Editing an antibody Fv against a DUF721 domain-containing protein

The target is a DUF721 domain-containing protein from the bacterial candidate phyla.

Target sequence: MTTSLADLLKNRAPAEPPEIAVIKEFVRTHYDAPCRVTVQTRLIVIQVSSAALAGSLRMRLHELQQQIGSERRLAIRIS

Starting Fv: VH: QVQLQQSGPGLVKPSGTLSLTCAVSGASIISGHGWSWVRQSPGRGLEWIGGIYAGGTTYYSPSLKSRVTMSVDQPKNQFSLHLTSVTAADTAVYYCARKILGGSYWGQGTLVTVSS VL: DIQLTQSPSSLSVSVGDRVTITCRASQAIGLFLAWYQQKPGKAPKLLLYASLYLASGVPSRFSGSGSGTDFTLTISSLQPEDFATYYCQHNSLGTFFGGGTKVEIK

Modelled complex:
Amino acid sequence: MTTSLADLLKNRAPAEPPEIAVIKEFVRTHYDAPCRVTVQTRLIVIQVSSAALAGSLRMRLHELQQQIGSERRLAIRIS
Amino acid sequence: QVQLQQSGPGLVKPSGTLSLTCAVSGASIISGHGWSWVRQSPGRGLEWIGGIYAGGTTYYSPSLKSRVTMSVDQPKNQFSLHLTSVTAADTAVYYCARKILGGSYWGQGTLVTVSS
Amino acid sequence: DIQLTQSPSSLSVSVGDRVTITCRASQAIGLFLAWYQQKPGKAPKLLLYASLYLASGVPSRFSGSGSGTDFTLTISSLQPEDFATYYCQHNSLGTFFGGGTKVEIK
């Protein structure tokens, strides 16, 4: 059985910073939705495609902030 | 480098108060990180006691909530645990810890024995 | 509250064996799962965080997988220094630990 490149990338440590990976998986798990995550000097910016998702995510942002334990504040943007 | 140094008595009488302090060096106690106490005993394994999270919010384990308080001494860069009305069931090794996504820093551990 | 169930509770193994330890969460927790190694008289040592990420200084024979509810720690070829107890942990507003898996010499 041969392993595809996509499978190899899934089976190794992701190239993404862990903060990005856990946020993407959080949003996928709770809202079944994609997001973009950008780490900046003082912020981690979570970009979502709808105001409804942004509103729902804001209700859980404190929980997510504490689970990450970062000095960077989480911020949500609609794109 | 962040280091956590624990202090406090290792022997407490039944019905007394267990008090431990964790001194933090290499980071500010009021940063965005979580700070916690965990204990370990043969009968219960690793058990989270409580934490102080970003923004100063405290959370305590439901099973210990009525007997536990935690506090921060910002000038000394320390946080503390107080557990009241102790019994032999509270005999354990107590650890303080810093919670971060990319790792944890643990204190050295303090064996606290509850005995007359 | 989230419960973490580790299995097995103990393993009897030889140097060179491939070791697999599992942790199951009672609710989906995404990637918020860590693995710790503990030797007697010592504080737990972080091995893996965010399910998949190797902590600094941890040998590459350790690896992690899983997301959601089912998580695995693997030691590809056990070394003498790997005999220890292993714990999974989830952090949320509270902190939850698995019951541990003791890995012993056969």

All structures and binding changes described here are computed predictions, not experimental observations. Residues are numbered sequentially along each chain. Binder residues are marked HC (heavy chain) or LC (light chain).

The starting design sits across two target helices. LC Phe32 packs against target Val22, Phe26, Leu64, Gln67 and Ile68, bridging both. LC Leu31, LC Tyr49, LC Tyr53 and HC Leu101 cover the stretch from target Pro14 to Glu25. Along the other helix and the loop after it, HC Tyr53 rests on target Gln66, while HC Leu101, LC Asn91 and HC His33 hydrogen-bond to target Ile68, Gln67 and Gly69, respectively. This design is the current lead as the steps begin.

Step 1. HC G32L/LC F32Y underperforms the current lead in silico by a wide margin. HC Gly32 in CDR-H1 only grazes target residues 69 to 71, whereas LC Phe32 in CDR-L1 fills a largely hydrophobic patch. The variant has no reliable pose, so either the leucine's bulk or the tyrosine's hydroxyl could be responsible.

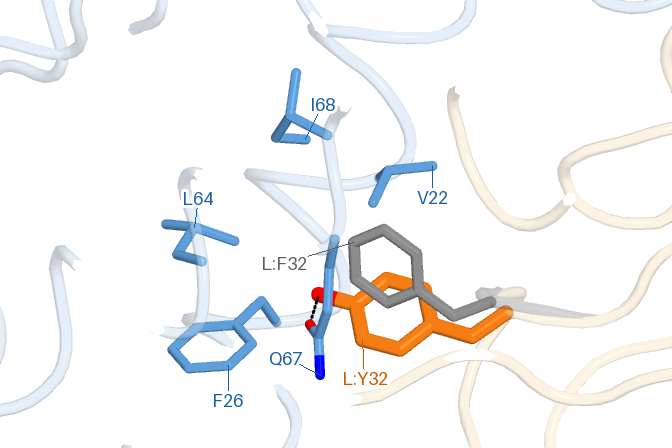
LC F32Y beside target Val22, Phe26, Leu64, Gln67 and Ile68, with the old side chain in gray, the new one in orange and target residues in blue. Here and below, any dashes link polar atoms that lie close in one sampled model; a bond that most other predictions lack is treated as absent in the text.

Step 2. HC K99Q/LC F32Y also underperforms heavily in silico. The glutamine removes a positive charge from a CDR-H3 position that just brushes target Gly69, and again no dependable pose emerges. Suspicion falls on the tyrosine shared with step 1, though neither step isolates it.

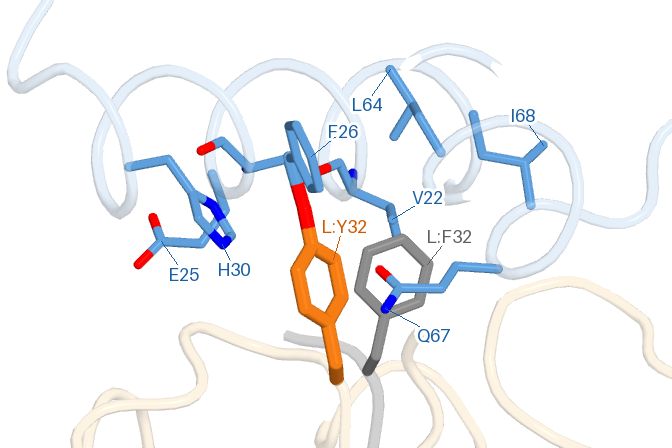
LC F32Y with target Val22, Glu25, Phe26, His30, Leu64, Gln67 and Ile68.

Step 3. LC Y53P greatly underperforms in silico. LC Tyr53 in CDR-L2 lies against target Pro14, Pro18 and Ala21 and hydrogen-bonds to the backbone of target Glu16. Aromatic rings stack well on prolines. The replacement offers neither that broad face nor a hydroxyl, and it constrains the loop, which may explain why the complex cannot be placed with confidence.

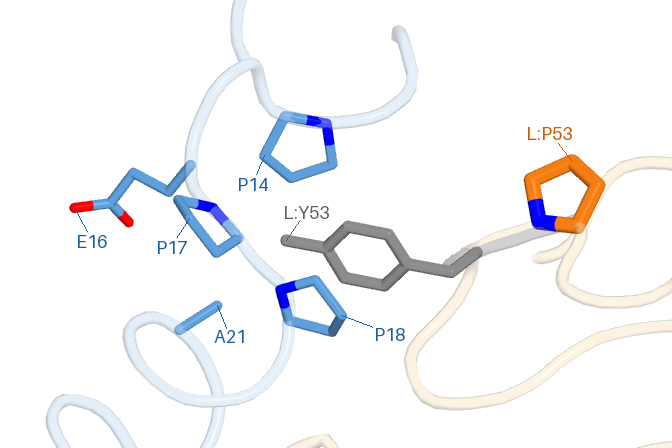
LC Y53P laid onto the earlier design's pose, near target Pro14, Glu16, Pro17, Pro18 and Ala21.

Step 4. With LC F32W/L52H, the design underperforms in silico. The tryptophan keeps most of the phenylalanine's partners but loses target Phe26. LC Leu31 also leaves target Val22, and LC Asn91 loses its bond to target Gln67. The larger ring may fit poorly, although the histidine in CDR-L2, which gives up a faint contact with target Pro14, could contribute.

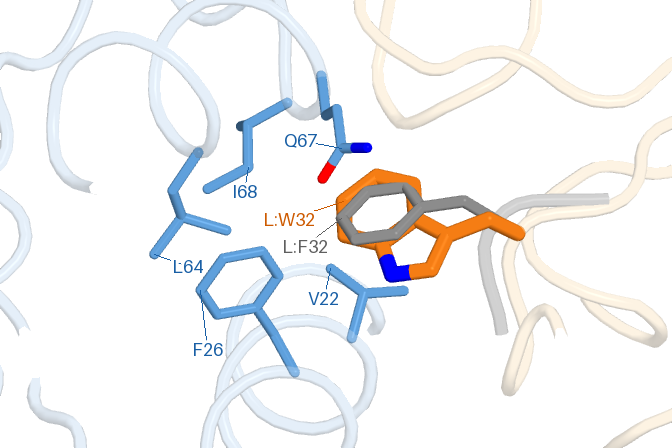
LC F32W among target Val22, Phe26, Leu64, Gln67 and Ile68.

Step 5. HC I100V/LC A55Q outperforms the current lead in silico, and both edits are carried forward. The valine shortens a CDR-H3 side chain that skims target Ile68 and Gly69, leaving only a light touch on Ile68. LC position 55 has no lasting target contact before or after. The contacts do not explain the gain.

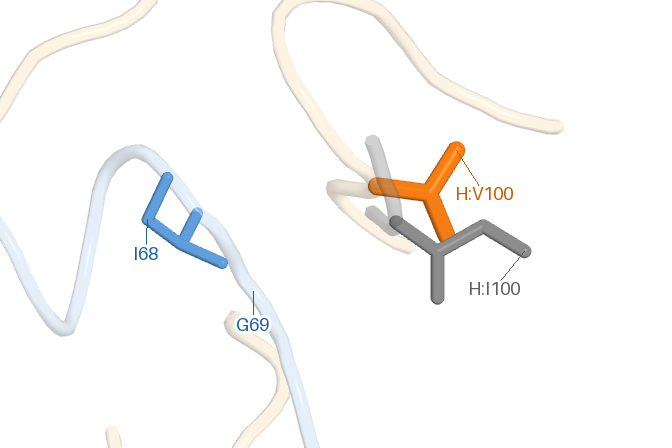
HC I100V next to target Ile68 and Gly69.

Step 6. HC G102K outperforms in silico and joins the current lead. The CDR-H3 glycine makes a backbone hydrogen bond with target Gln67, while the lysine instead reaches lightly toward target Pro18 and Glu19. A positive charge near that glutamate plausibly outweighs the lost bond, although the contact is tenuous in this model.

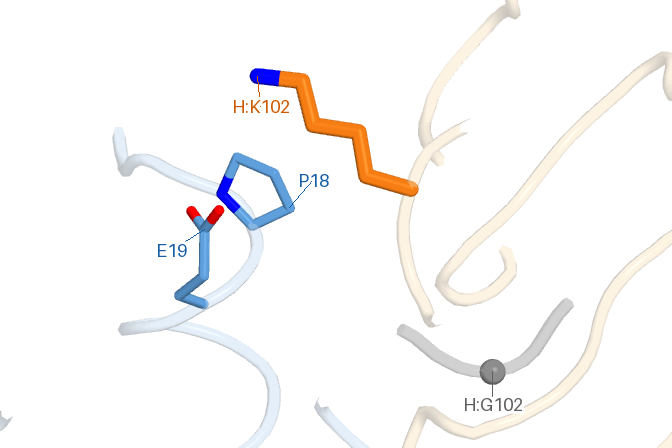
HC G102K near target Pro18 and Glu19, with the old binder laid onto the new pose.

Step 7. LC S51A performs on a par with the current lead in silico and is not kept. Neither side chain at this CDR-L2 position holds on to the target, so the hydroxyl appears dispensable. Neighboring LC Leu52 settles against target Pro14 without evident benefit.

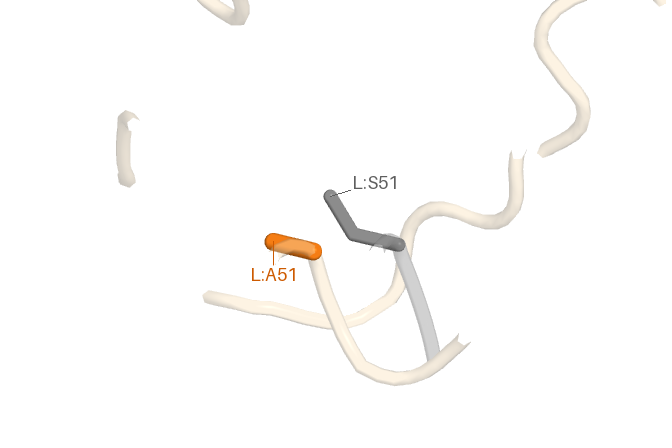
LC S51A, with no target residue close enough to be drawn.

Step 8. On its own, LC F32Y underperforms severely in silico. The tyrosine packs on target Gln67 and hydrogen-bonds to its backbone, but abandons target Val22, Phe26, Leu64 and Ile68. The bond from LC Asn91 to target Gln67 disappears too. Burying a hydroxyl in this nonpolar patch is probably costly, and one new hydrogen bond does not repay the lost packing. This edit could be enough to account for steps 1 and 2.

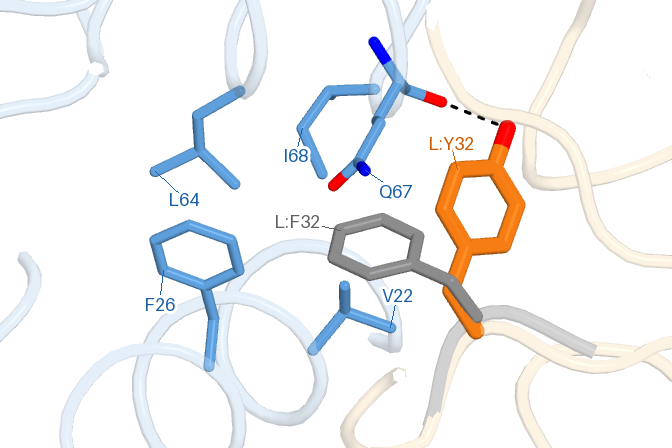
LC F32Y against target Val22, Phe26, Leu64, Gln67 and Ile68.

Step 9. LC F32I/A50T falls far behind, underperforming in silico. The isoleucine retains only target Val22 and Gln67, while the threonine in CDR-L2 presses on target Pro18, which the alanine merely grazes. HC Leu101 loses its backbone bond with target Ile68, and LC Tyr53 slips off target Ala21. Hydrophobicity alone seems insufficient at LC position 32, though the threonine may share the blame.

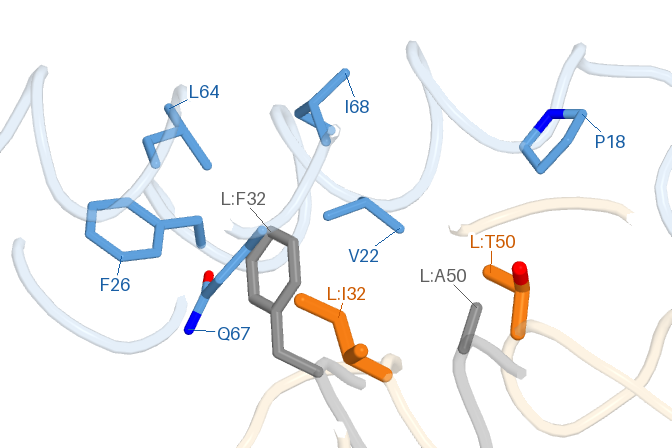
LC F32I/A50T with target Pro18, Val22, Phe26, Leu64, Gln67 and Ile68.

Step 10. LC L31N underperforms by a large margin in silico. LC Leu31 in CDR-L1 covers target Ala21, Val22 and Glu25 on one helix face, and with asparagine the pose becomes uncertain. The amide is similar in size but polar, so it is probably a poor partner for the alanine and valine.

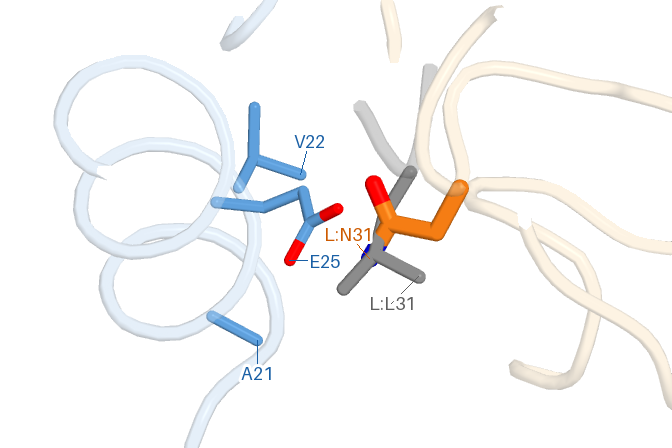
LC L31N beside target Ala21, Val22 and Glu25.

Step 11. HC G32S/V100P roughly matches the current lead in silico and is set aside. The serine's slight contact is with target Glu71, where the glycine's is with Ser70. The proline skims target Ile68 and Gly69 much as the valine does. HC His33 loses its hydrogen bond to target Gly69 with no net penalty, suggesting that this edge is forgiving.

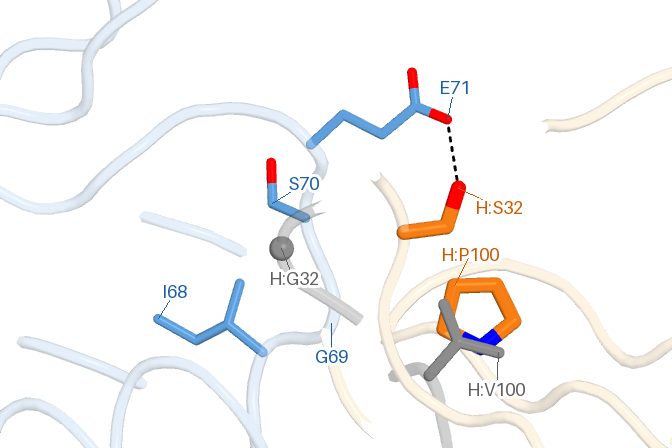
HC G32S/V100P near target Ile68, Gly69, Ser70 and Glu71.

Step 12. LC A28L/N91V makes little difference in silico, so the current lead stands. The leucine in CDR-L1 turns a glancing contact with target Thr29 into real packing. In CDR-L3, the valine keeps the hydrogen bond to target Gln67 because that bond uses the binder's backbone. Extra contact at the rim does not necessarily improve a design.

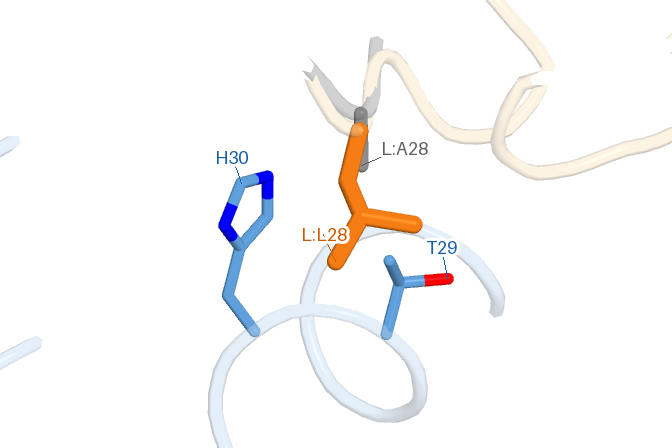
LC A28L with target Thr29 and His30.

Step 13. HC G103T/LC L52S outperforms in silico and becomes the current lead. Neither position, in CDR-H3 or CDR-L2, steadily touches the target before or after, but their neighbors shift. HC Val100 now packs on target Gly69, HC Leu101 gains a backbone bond with target Gln67, and LC Tyr53 packs on target Glu16. Meanwhile, HC His33 loses its bond to target Gly69 and LC Ser92 leaves target Gln67. Better-seated loops may explain the gain, but neither edit can be credited alone.

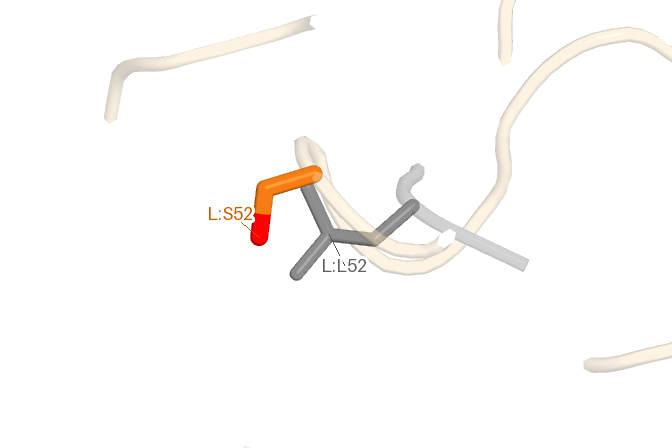
LC L52S, with no target residue near enough to be shown.

Step 14. HC A54K ties with the current lead in silico and is not adopted. Both alanine and lysine at this CDR-H2 position make only fleeting contact with target Gln66. Unlike the lysine in step 6, this one touches no acidic target residue, which may be why it adds nothing.

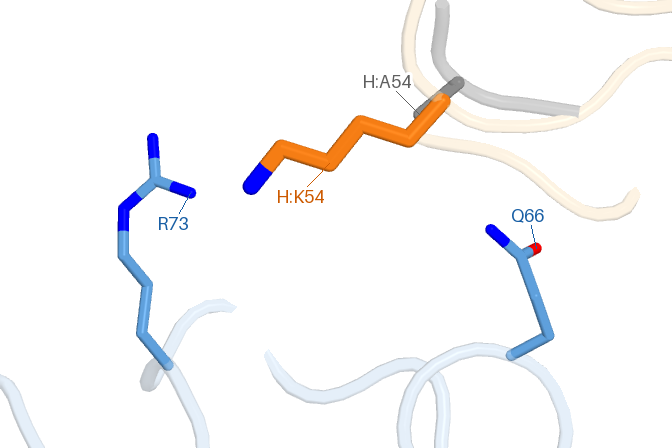
HC A54K near target Gln66 and Arg73.

Step 15. HC Y53N/LC L31M underperforms drastically in silico. The asparagine removes the CDR-H2 ring resting on target Gln66, and the methionine puts a longer, more flexible chain where leucine covers target Ala21, Val22 and Glu25. No trustworthy pose results, and the two effects cannot be separated.

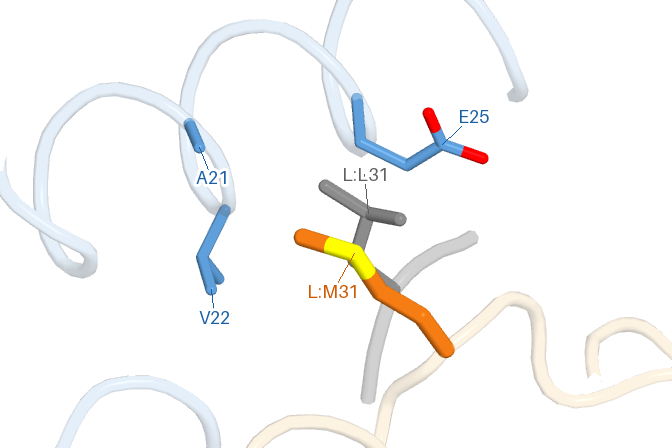
LC L31M beside target Ala21, Val22 and Glu25.

The best design overall comes from step 13. It carries HC I100V/G102K/G103T and LC L52S/A55Q, and far outperforms the starting design in silico.

Final Fv: VH: QVQLQQSGPGLVKPSGTLSLTCAVSGASIISGHGWSWVRQSPGRGLEWIGGIYAGGTTYYSPSLKSRVTMSVDQPKNQFSLHLTSVTAADTAVYYCARKVLKTSYWGQGTLVTVSS VL: DIQLTQSPSSLSVSVGDRVTITCRASQAIGLFLAWYQQKPGKAPKLLLYASSYLQSGVPSRFSGSGSGTDFTLTISSLQPEDFATYYCQHNSLGTFFGGGTKVEIK

In its confidently predicted interface, HC Lys102 forms a salt bridge with target Glu19, supporting the inference in step 6. HC Leu101 also reaches target Val22, and LC Leu93 packs on target Glu63 and Gln66.

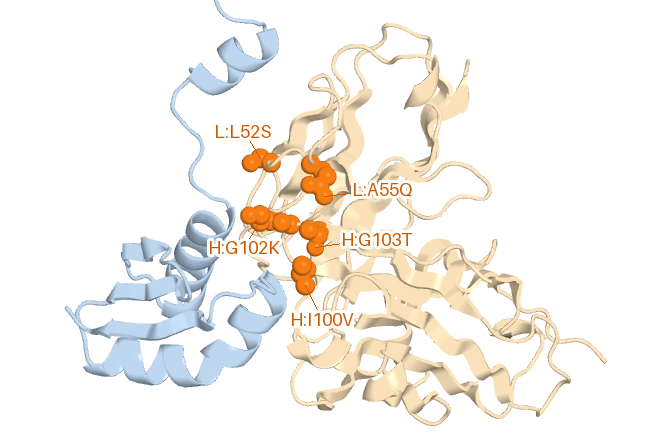
The final complex, with the target in pale blue, the binder in pale orange and side chains that differ from the start as orange spheres.

For this target, the predictions favor phenylalanine at LC position 32, filling the patch around target Val22, Phe26, Leu64 and Ile68. They favor leucine at LC 31 against target Ala21 and Val22, tyrosine at LC 53 along target Glu16 to Ala21, and lysine at HC 102 beside target Glu19. HC Leu101 and HC Tyr53 also carry the modelled interface, though neither is tested alone. Avoid tyrosine at LC 32, asparagine at LC 31 and proline at LC 53, and be wary of changing the size or shape of the LC 32 ring. The predicted gains come from leaving that core intact and editing the loop positions around it.